A phenylalanine on one of the target's β-strands offers its ring to a binder, in a site where aromatic and branched side chains mix with a few polar ones. The target is an ImmA/IrrE family metallo-endopeptidase from an unclassified Clostridium, or possibly one domain of it. All structures and outcomes here come from computational prediction, and none has been tested in the laboratory.

Target sequence: MKNIPLRVKNLVKKYGTRDPFLLASCLNLNVKFLEYSDNTKGYYIKVGKNKFVIINSNLTEDEKRVVLAHEIGHAVMHSSKEIHFLRENTLFPKGRHENEANKFAAELLIDLNIIDKCYIEELSLEQLARFMMVPKELIELKFQK

The starting design is a minibinder of 69 residues: NLDFSGMNRAEKLVLSETLYKQLGQSVIALHDAEEAGASPEVVNAIKREIYRLARDAKRLSRDIYGPDN

The two are predicted to dock like this:
Amino acid sequence: MKNIPLRVKNLVKKYGTRDPFLLASCLNLNVKFLEYSDNTKGYYIKVGKNKFVIINSNLTEDEKRVVLAHEIGHAVMHSSKEIHFLRENTLFPKGRHENEANKFAAELLIDLNIIDKCYIEELSLEQLARFMMVPKELIELKFQK
Amino acid sequence: NLDFSGMNRAEKLVLSETLYKQLGQSVIALHDAEEAGASPEVVNAIKREIYRLARDAKRLSRDIYGPDN
Repeated sequence: MKNIPLRVKNLVKKYGTRDPFLLASCLNLNVKFLEYSDNTKGYYIKVGKNKFVIINSNLTEDEKRVVLAHEIGHAVMHSSKEIHFLRENTLFPKGRHENEANKFAAELLIDLNIIDKCYIEELSLEQLARFMMVPKELIELKFQK
Repeated sequence: NLDFSGMNRAEKLVLSETLYKQLGQSVIALHDAEEAGASPEVVNAIKREIYRLARDAKRLSRDIYGPDN
């Protein structure tokens, strides 16, 4: 298992941001928003050294953030082939590499240091998700060992 | 090489969307061809198209937004 929390900590320290849109720019990802009428959430595409992220423009802004954070996870951790692509039909797809990208997104988008420790222990997962403005699934992943 | 020097900005933006959609379709086609056991000739032809589309999409984005945007 990769040490994903440490990878995210180091990346945030290097670039000074947790914002996935700024981070994508720092990493030289080619991000494009395109309309898809089906269940497509986004694509990650690597062609040689070039990395492309296509996100469905019909998603909410919160969903776009989640998808982009997930695809950055693939860009950082899973780009071994010369031509490689992944199509994302759900926000939290299953599979070993997808689970790692989901964990990466949770670690990137959720900074527990901004919350008083006492309040974290008192809030339900649903309340914390609303406070952090992220889907509950990411909160669950953040606390998963 | 794709020549877009005679296009205005609106035309370039439409072409950029087309190139990105074609890139997505081409990587799916590569996957389908490999699963179907297509010949190396067919697979390599699709790969060449993917490289061309990626190059053109990147070149056009640099023209529309500048080198670092």

The binder meets the site with two helices. The first runs past the target's Lys32, Leu34, Phe52 and Phe85, the phenylalanine just mentioned, while the second lies against its Val47, Glu82 and Ile83. Substitutions always refer to the binder, and each design is built on and compared with the running best, initially the starting design.

What does E17I/L23E/Y51F/A57I do? Glu17 rests on the target's Leu34, Leu23 on its Ile45 and Phe52, and Tyr51 on its Val47 and Ile83, with a hydrogen bond to Glu82. Ala57 only grazes Phe52. Predicted binding is greatly reduced, and the binder has no reliable placement. A charge in Leu23's hydrophobic surroundings is a plausible cause, but the substitutions cannot be judged separately.

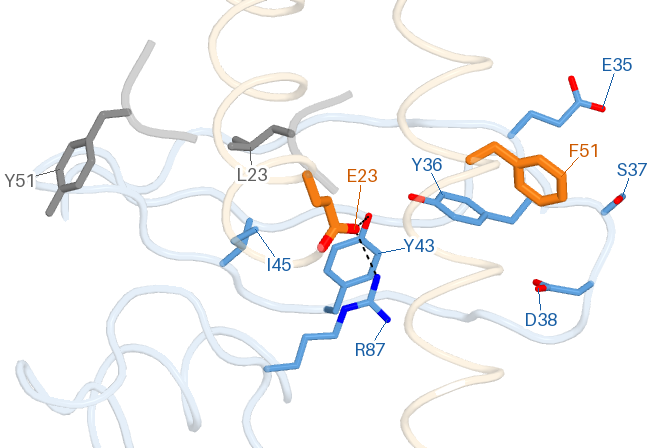
L23E and Y51F, with old side chains in gray, new ones in orange and target residues, including Tyr43, Ile45 and Arg87, in blue. Here and below, any dashes link polar atoms that lie close in one sampled model; the discussion ignores those that don't recur across predictions.

How does E17Q/L23N/H31Y/K58N fare? Besides Glu17 and Leu23, it replaces His31, which lies on the target's Phe85, and Lys58, which hydrogen-bonds to its Asn50. The result is a steep reduction in predicted binding, with no dependable pose. Position 23 again turns polar, and Asn58 may be too short to reach its partner, though neither explanation is isolated.

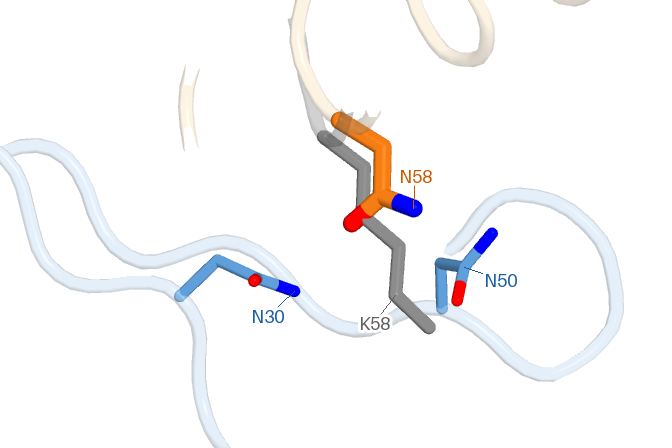
K58N with the target's Asn30 and Asn50.

What follows from E17P/Y20L/I28L/K58F? Along with Glu17 and Lys58, this changes Tyr20, which spans the target's Lys32, Phe52 and Ile54, and Ile28, which touches its Tyr43 and Phe85. Predicted binding is sharply reduced, leaving the pose uncertain. Proline can disrupt a helix, leucine covers less surface than tyrosine, and phenylalanine cannot replace lysine's hydrogen bond, so any of these could contribute.

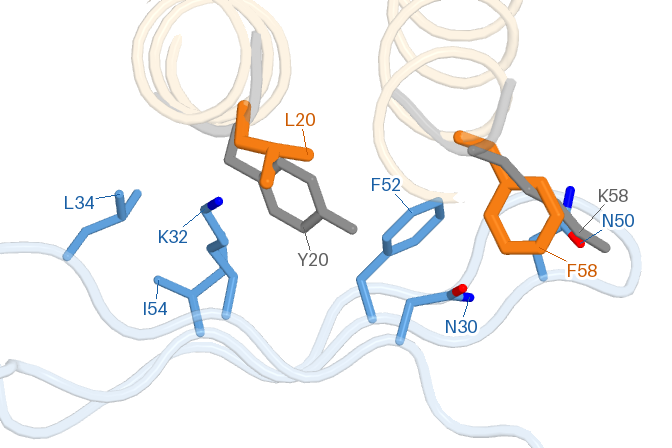
Y20L and K58F with the target's Lys32, Asn50, Phe52 and Ile54.

And S16Y/I28Y/L30I/Y51I? Ser16 hydrogen-bonds to the target's Lys32, Ile28 lies against its Tyr43 and Phe85, and both Leu30 and Tyr51 touch its Ile83. This design shows much reduced predicted binding and no trustworthy arrangement of the chains. The new rings may crowd the interface, and β-branched isoleucines may fit the helices less well than the residues they replace.

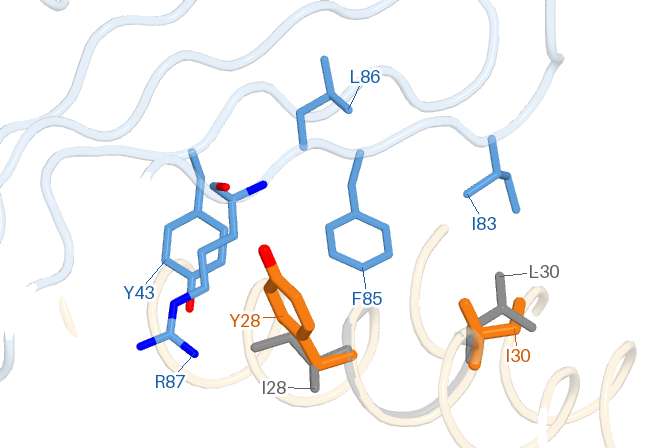
I28Y and L30I with the target's Tyr43, Ile83 and Phe85.

What happens with S16Q alone, which lengthens the binder's hydrogen-bonding partner for the target's Lys32? Predicted binding is strongly reduced. Gln16 makes no consistent contact with the target. Glutamine can accept a hydrogen bond, so the likely difficulty is geometry: its polar group sits farther from the helix, on a more flexible side chain.

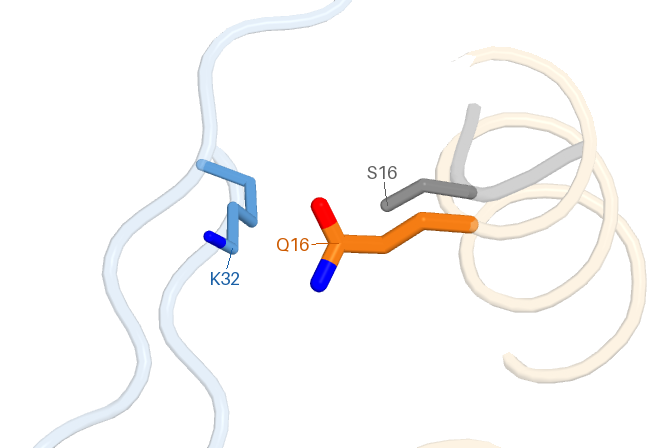
S16Q with the target's Lys32.

What is the effect of K47F, where the binder's Lys47 leans on the target's Ile83? A large reduction in predicted binding follows, and no pose can be trusted. Although the neighbor is hydrophobic, lysine's slender, flexible chain may fit where a rigid ring cannot. Its positive charge may also suit the nearby Glu82 of the target.

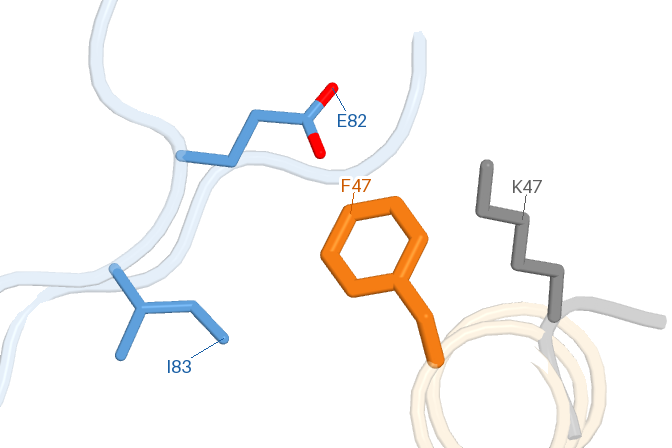
K47F with the target's Glu82 and Ile83.

How does G24L compare, given that Gly24 only brushes the target's Tyr43 and Ile45? Predicted binding is improved, and this design becomes the running best. Leu24 settles against Tyr43 and Phe85, while the binder's Ile28 loses its contact with Tyr43. Leucine probably fills space that glycine leaves empty beside these rings, and it also favors a helix more than glycine does.

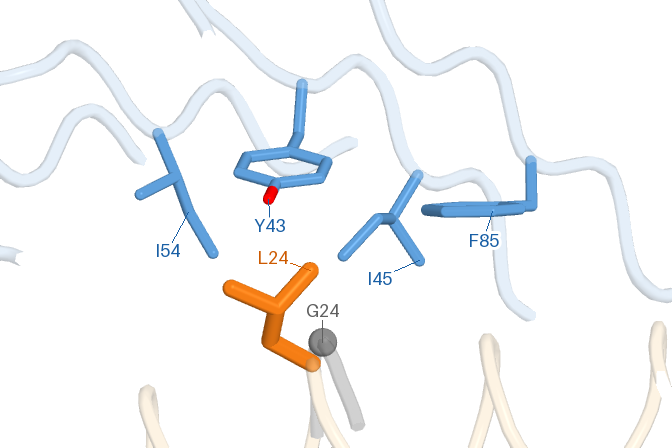
G24L with the target's Tyr43, Ile45, Ile54 and Phe85.

With Leu24 carried forward, what does N1D do? Asn1 sits in a loop at the binder's tip and has no lasting contact with the target. Predicted binding is essentially unchanged, so the running best stands. Asp1 makes no lasting contact either, which probably explains why the added charge matters little.

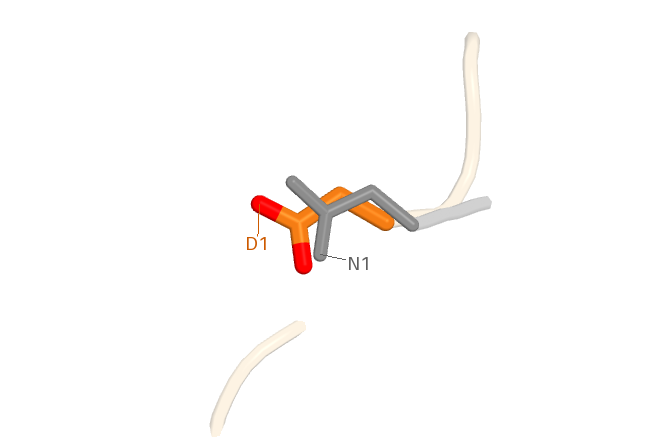
N1D, with no target residue near enough to be drawn.

What about Y51R, which replaces the ring that touches the target's Val47 and Ile83 and hydrogen-bonds to its Glu82? The design leaves predicted binding about unchanged and is not kept. Arg51 forms a salt bridge with Glu82 but gives up the hydrophobic contacts, and the binder's Leu24 loses touch with Phe85. The charge pairing may roughly offset the lost packing.

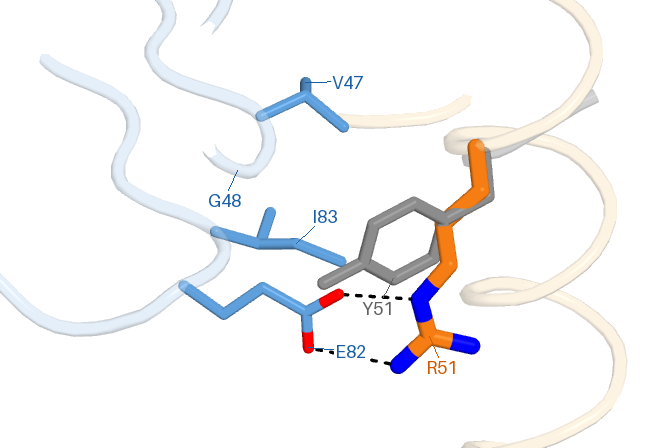
Y51R with the target's Val47, Glu82 and Ile83.

Where does E17S/L24Q/I28P/K58V lead? Glu17 touches the target's Leu34, Leu24 its Tyr43 and Phe85, Ile28 its Phe85, and Lys58 lies against and hydrogen-bonds to its Asn50. Predicted binding is heavily reduced, and the binder's position is unresolved. A proline within the first helix and a polar residue beside the target's rings are both suspects, but the blame cannot be divided.

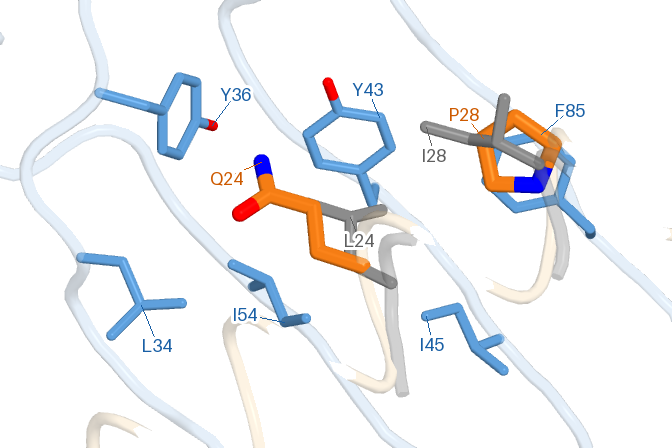
L24Q and I28P with the target's Tyr43, Ile45 and Phe85.

What does Y51F do by itself, removing the hydroxyl from the tyrosine that hydrogen-bonds to the target's Glu82? Predicted binding stays much the same, and Tyr51 is retained. Phe51 lies against Val47, Glu82 and Ile83. Elsewhere, the binder's Lys21 gains contact with Leu34 and its Leu24 loses Phe85. The hydrogen bond seems dispensable while the ring remains, which suggests that the first design's loss owed more to its other substitutions.

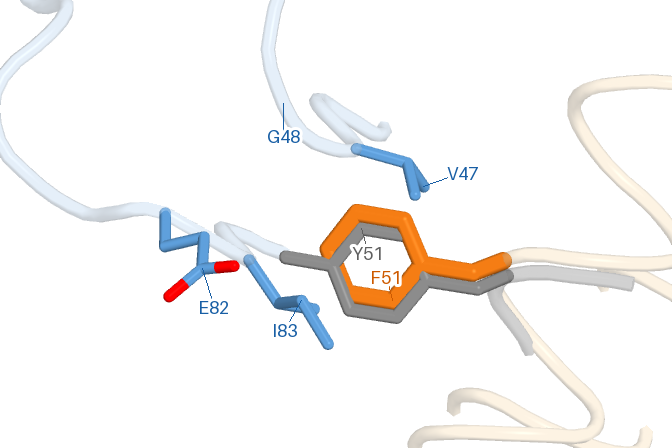
Y51F with the target's Val47, Glu82 and Ile83.

How does the interface respond to I28Q, at a position that now touches only the target's Phe85? Predicted binding is virtually unchanged, and the running best keeps Ile28. Gln28 still rests on Phe85, and the binder's Leu23 regains contact with Ile45. Glutamine's methylene groups may supply enough surface here, at least with Leu24 present.

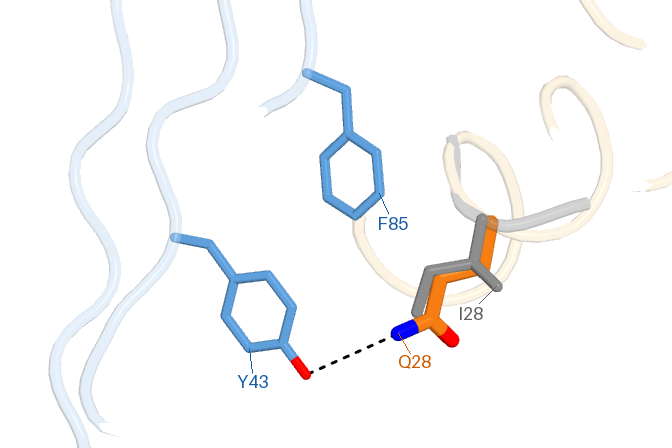
I28Q with the target's Tyr43 and Phe85.

What comes of E17F/L24F/K47V/K58Q? The original residues contact, in order, the target's Leu34, its Tyr43 and Phe85, its Ile83 and its Asn50. Predicted binding is far reduced, with no convincing pose. Phe24 may overfill the space that suits leucine, and valine lacks the reach and charge of Lys47, but these remain guesses when four positions change together.

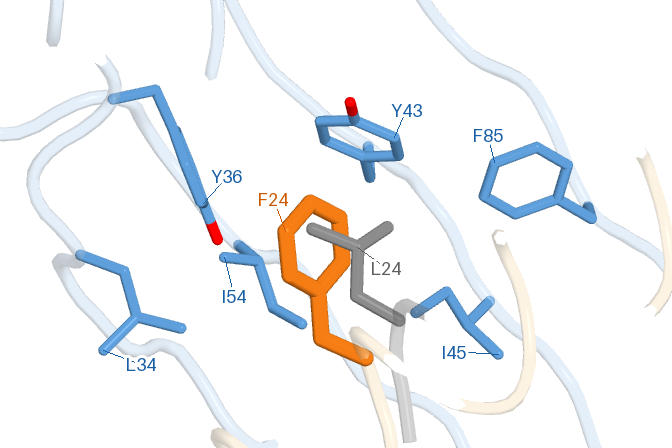
L24F with the target's Tyr43, Ile45, Ile54 and Phe85.

What happens when Y20K replaces the ring lying across the target's Lys32, Phe52 and Ile54? This single substitution reduces predicted binding drastically, and the binder finds no reliable position. Lysine lacks a broad face for covering Phe52 and Ile54, and its charge may repel Lys32. A need for the ring would also fit the earlier design containing Y20L.

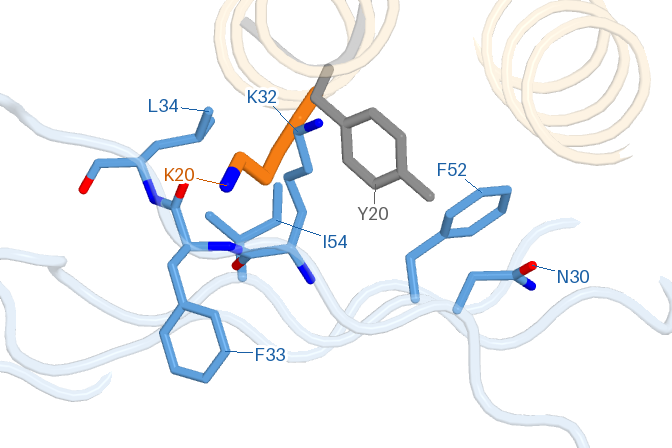
Y20K with the target's Lys32, Phe52 and Ile54.

How does S16D/K21R/V27A/I50V fare? Ser16 hydrogen-bonds to the target's Lys32, Lys21 skims its Leu34 and Glu35, Val27 touches its Ile45 and Phe85, and Ile50 its Val47 and Ile83. Improved predicted binding makes this the new running best, with all four substitutions carried forward.

Asp16 forms a salt bridge with Lys32, and Arg21 lies on Leu34 while hydrogen-bonding to the backbone of Glu35. Ala27 keeps valine's partners, whereas Val50 keeps only Val47. The binder's His31 regains contact with Phe85, its Leu24 loses that contact, and its Lys58 drops the hydrogen bond to Asn50. The new polar links may secure the first helix and the smaller side chains may ease the fit, but the credit belongs to the set.

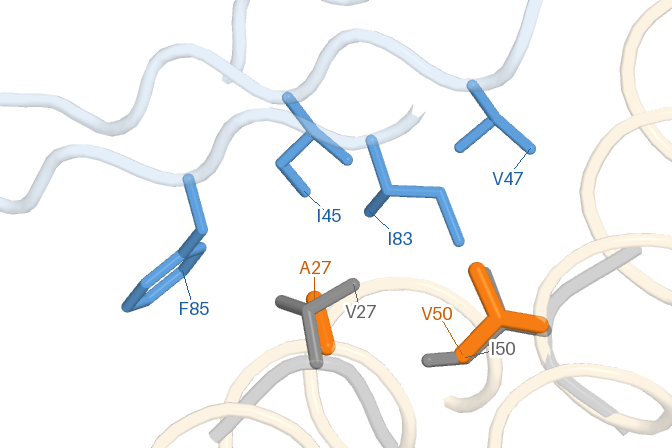
V27A and I50V with the target's Ile45, Val47, Ile83 and Phe85.

What does D16L do to a design in which Asp16 pairs with the target's Lys32? Predicted binding is severely reduced, and the pose becomes uncertain. Leucine is close to aspartate in shape but offers neither a charge nor a hydrogen bond. Together with the glutamine and tyrosine designs, this suggests that position 16 needs a side chain both short and polar.

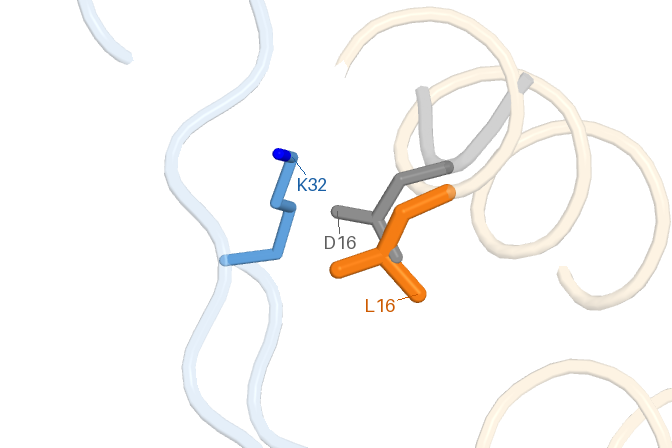
D16L with the target's Lys32.

What is the result of E17R/L23E/L30Y/A54G? Glu17 touches the target's Leu34, Leu23 its Phe52, Leu30 its Ile83, and Ala54 its Val47 and Phe52. Predicted binding is reduced by a wide margin, and the binder adopts a different pose. Arg17 has no stable contact, Glu23 lies on Val47 and Phe52 and hydrogen-bonds to Asn50, Tyr30 touches Ile83 and Phe85, and Gly54 only skirts Val47 and Gly48. The new contacts evidently do not compensate, perhaps because a charge sits against hydrophobic residues and glycine weakens the second helix.

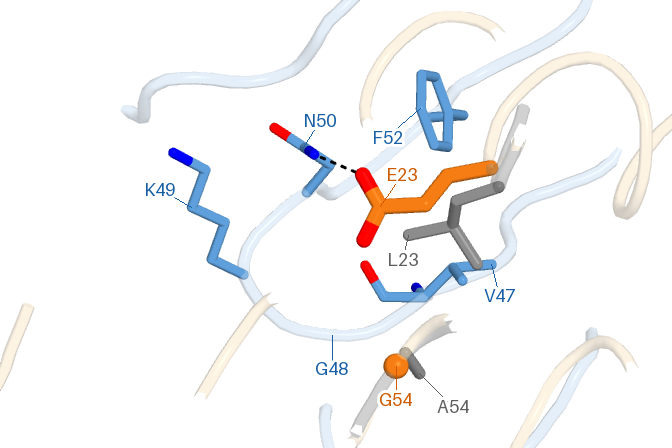
L23E and A54G with the target's Val47, Asn50 and Phe52.

The overall best design is the starting sequence with S16D/K21R/G24L/V27A/I50V: NLDFSGMNRAEKLVLDETLYRQLLQSAIALHDAEEAGASPEVVNAIKREVYRLARDAKRLSRDIYGPDN

Its predicted binding is greatly improved over the start, and its interface is modelled with confidence. In this complex, Leu24 lies against the target's Tyr43 and Ile54, and Lys58 hydrogen-bonds to its Asn30.

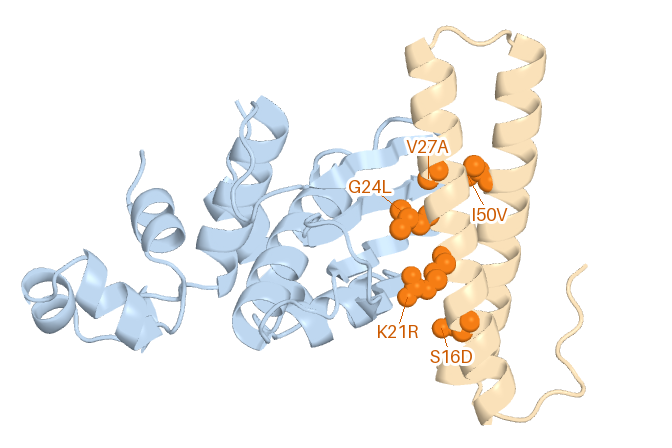
The whole final complex, with the target in pale blue, the binder in pale orange and side chains that differ from the start as orange spheres.

For this target, the predictions favor a hydrophobic helix face with well-placed polar residues at one end. The clearest preferences are a short polar side chain at binder position 16, aspartate or serine, facing the target's Lys32; tyrosine at 20, across its Phe52 and Ile54; leucine at 24, beside its Tyr43; and lysine at 47, against its Ile83. Arg21, Ala27 and Val50 are favored as part of a set with Asp16. Position 51 accepts tyrosine, phenylalanine or arginine near the target's Glu82, and position 28 accepts isoleucine or glutamine on its Phe85.

The predictions argue against glutamine or leucine at 16, lysine at 20 and phenylalanine at 47. Polar residues at 23, prolines in the first helix and replacements of Glu17 or Lys58 also look risky, although that evidence comes only from designs with several substitutions at once.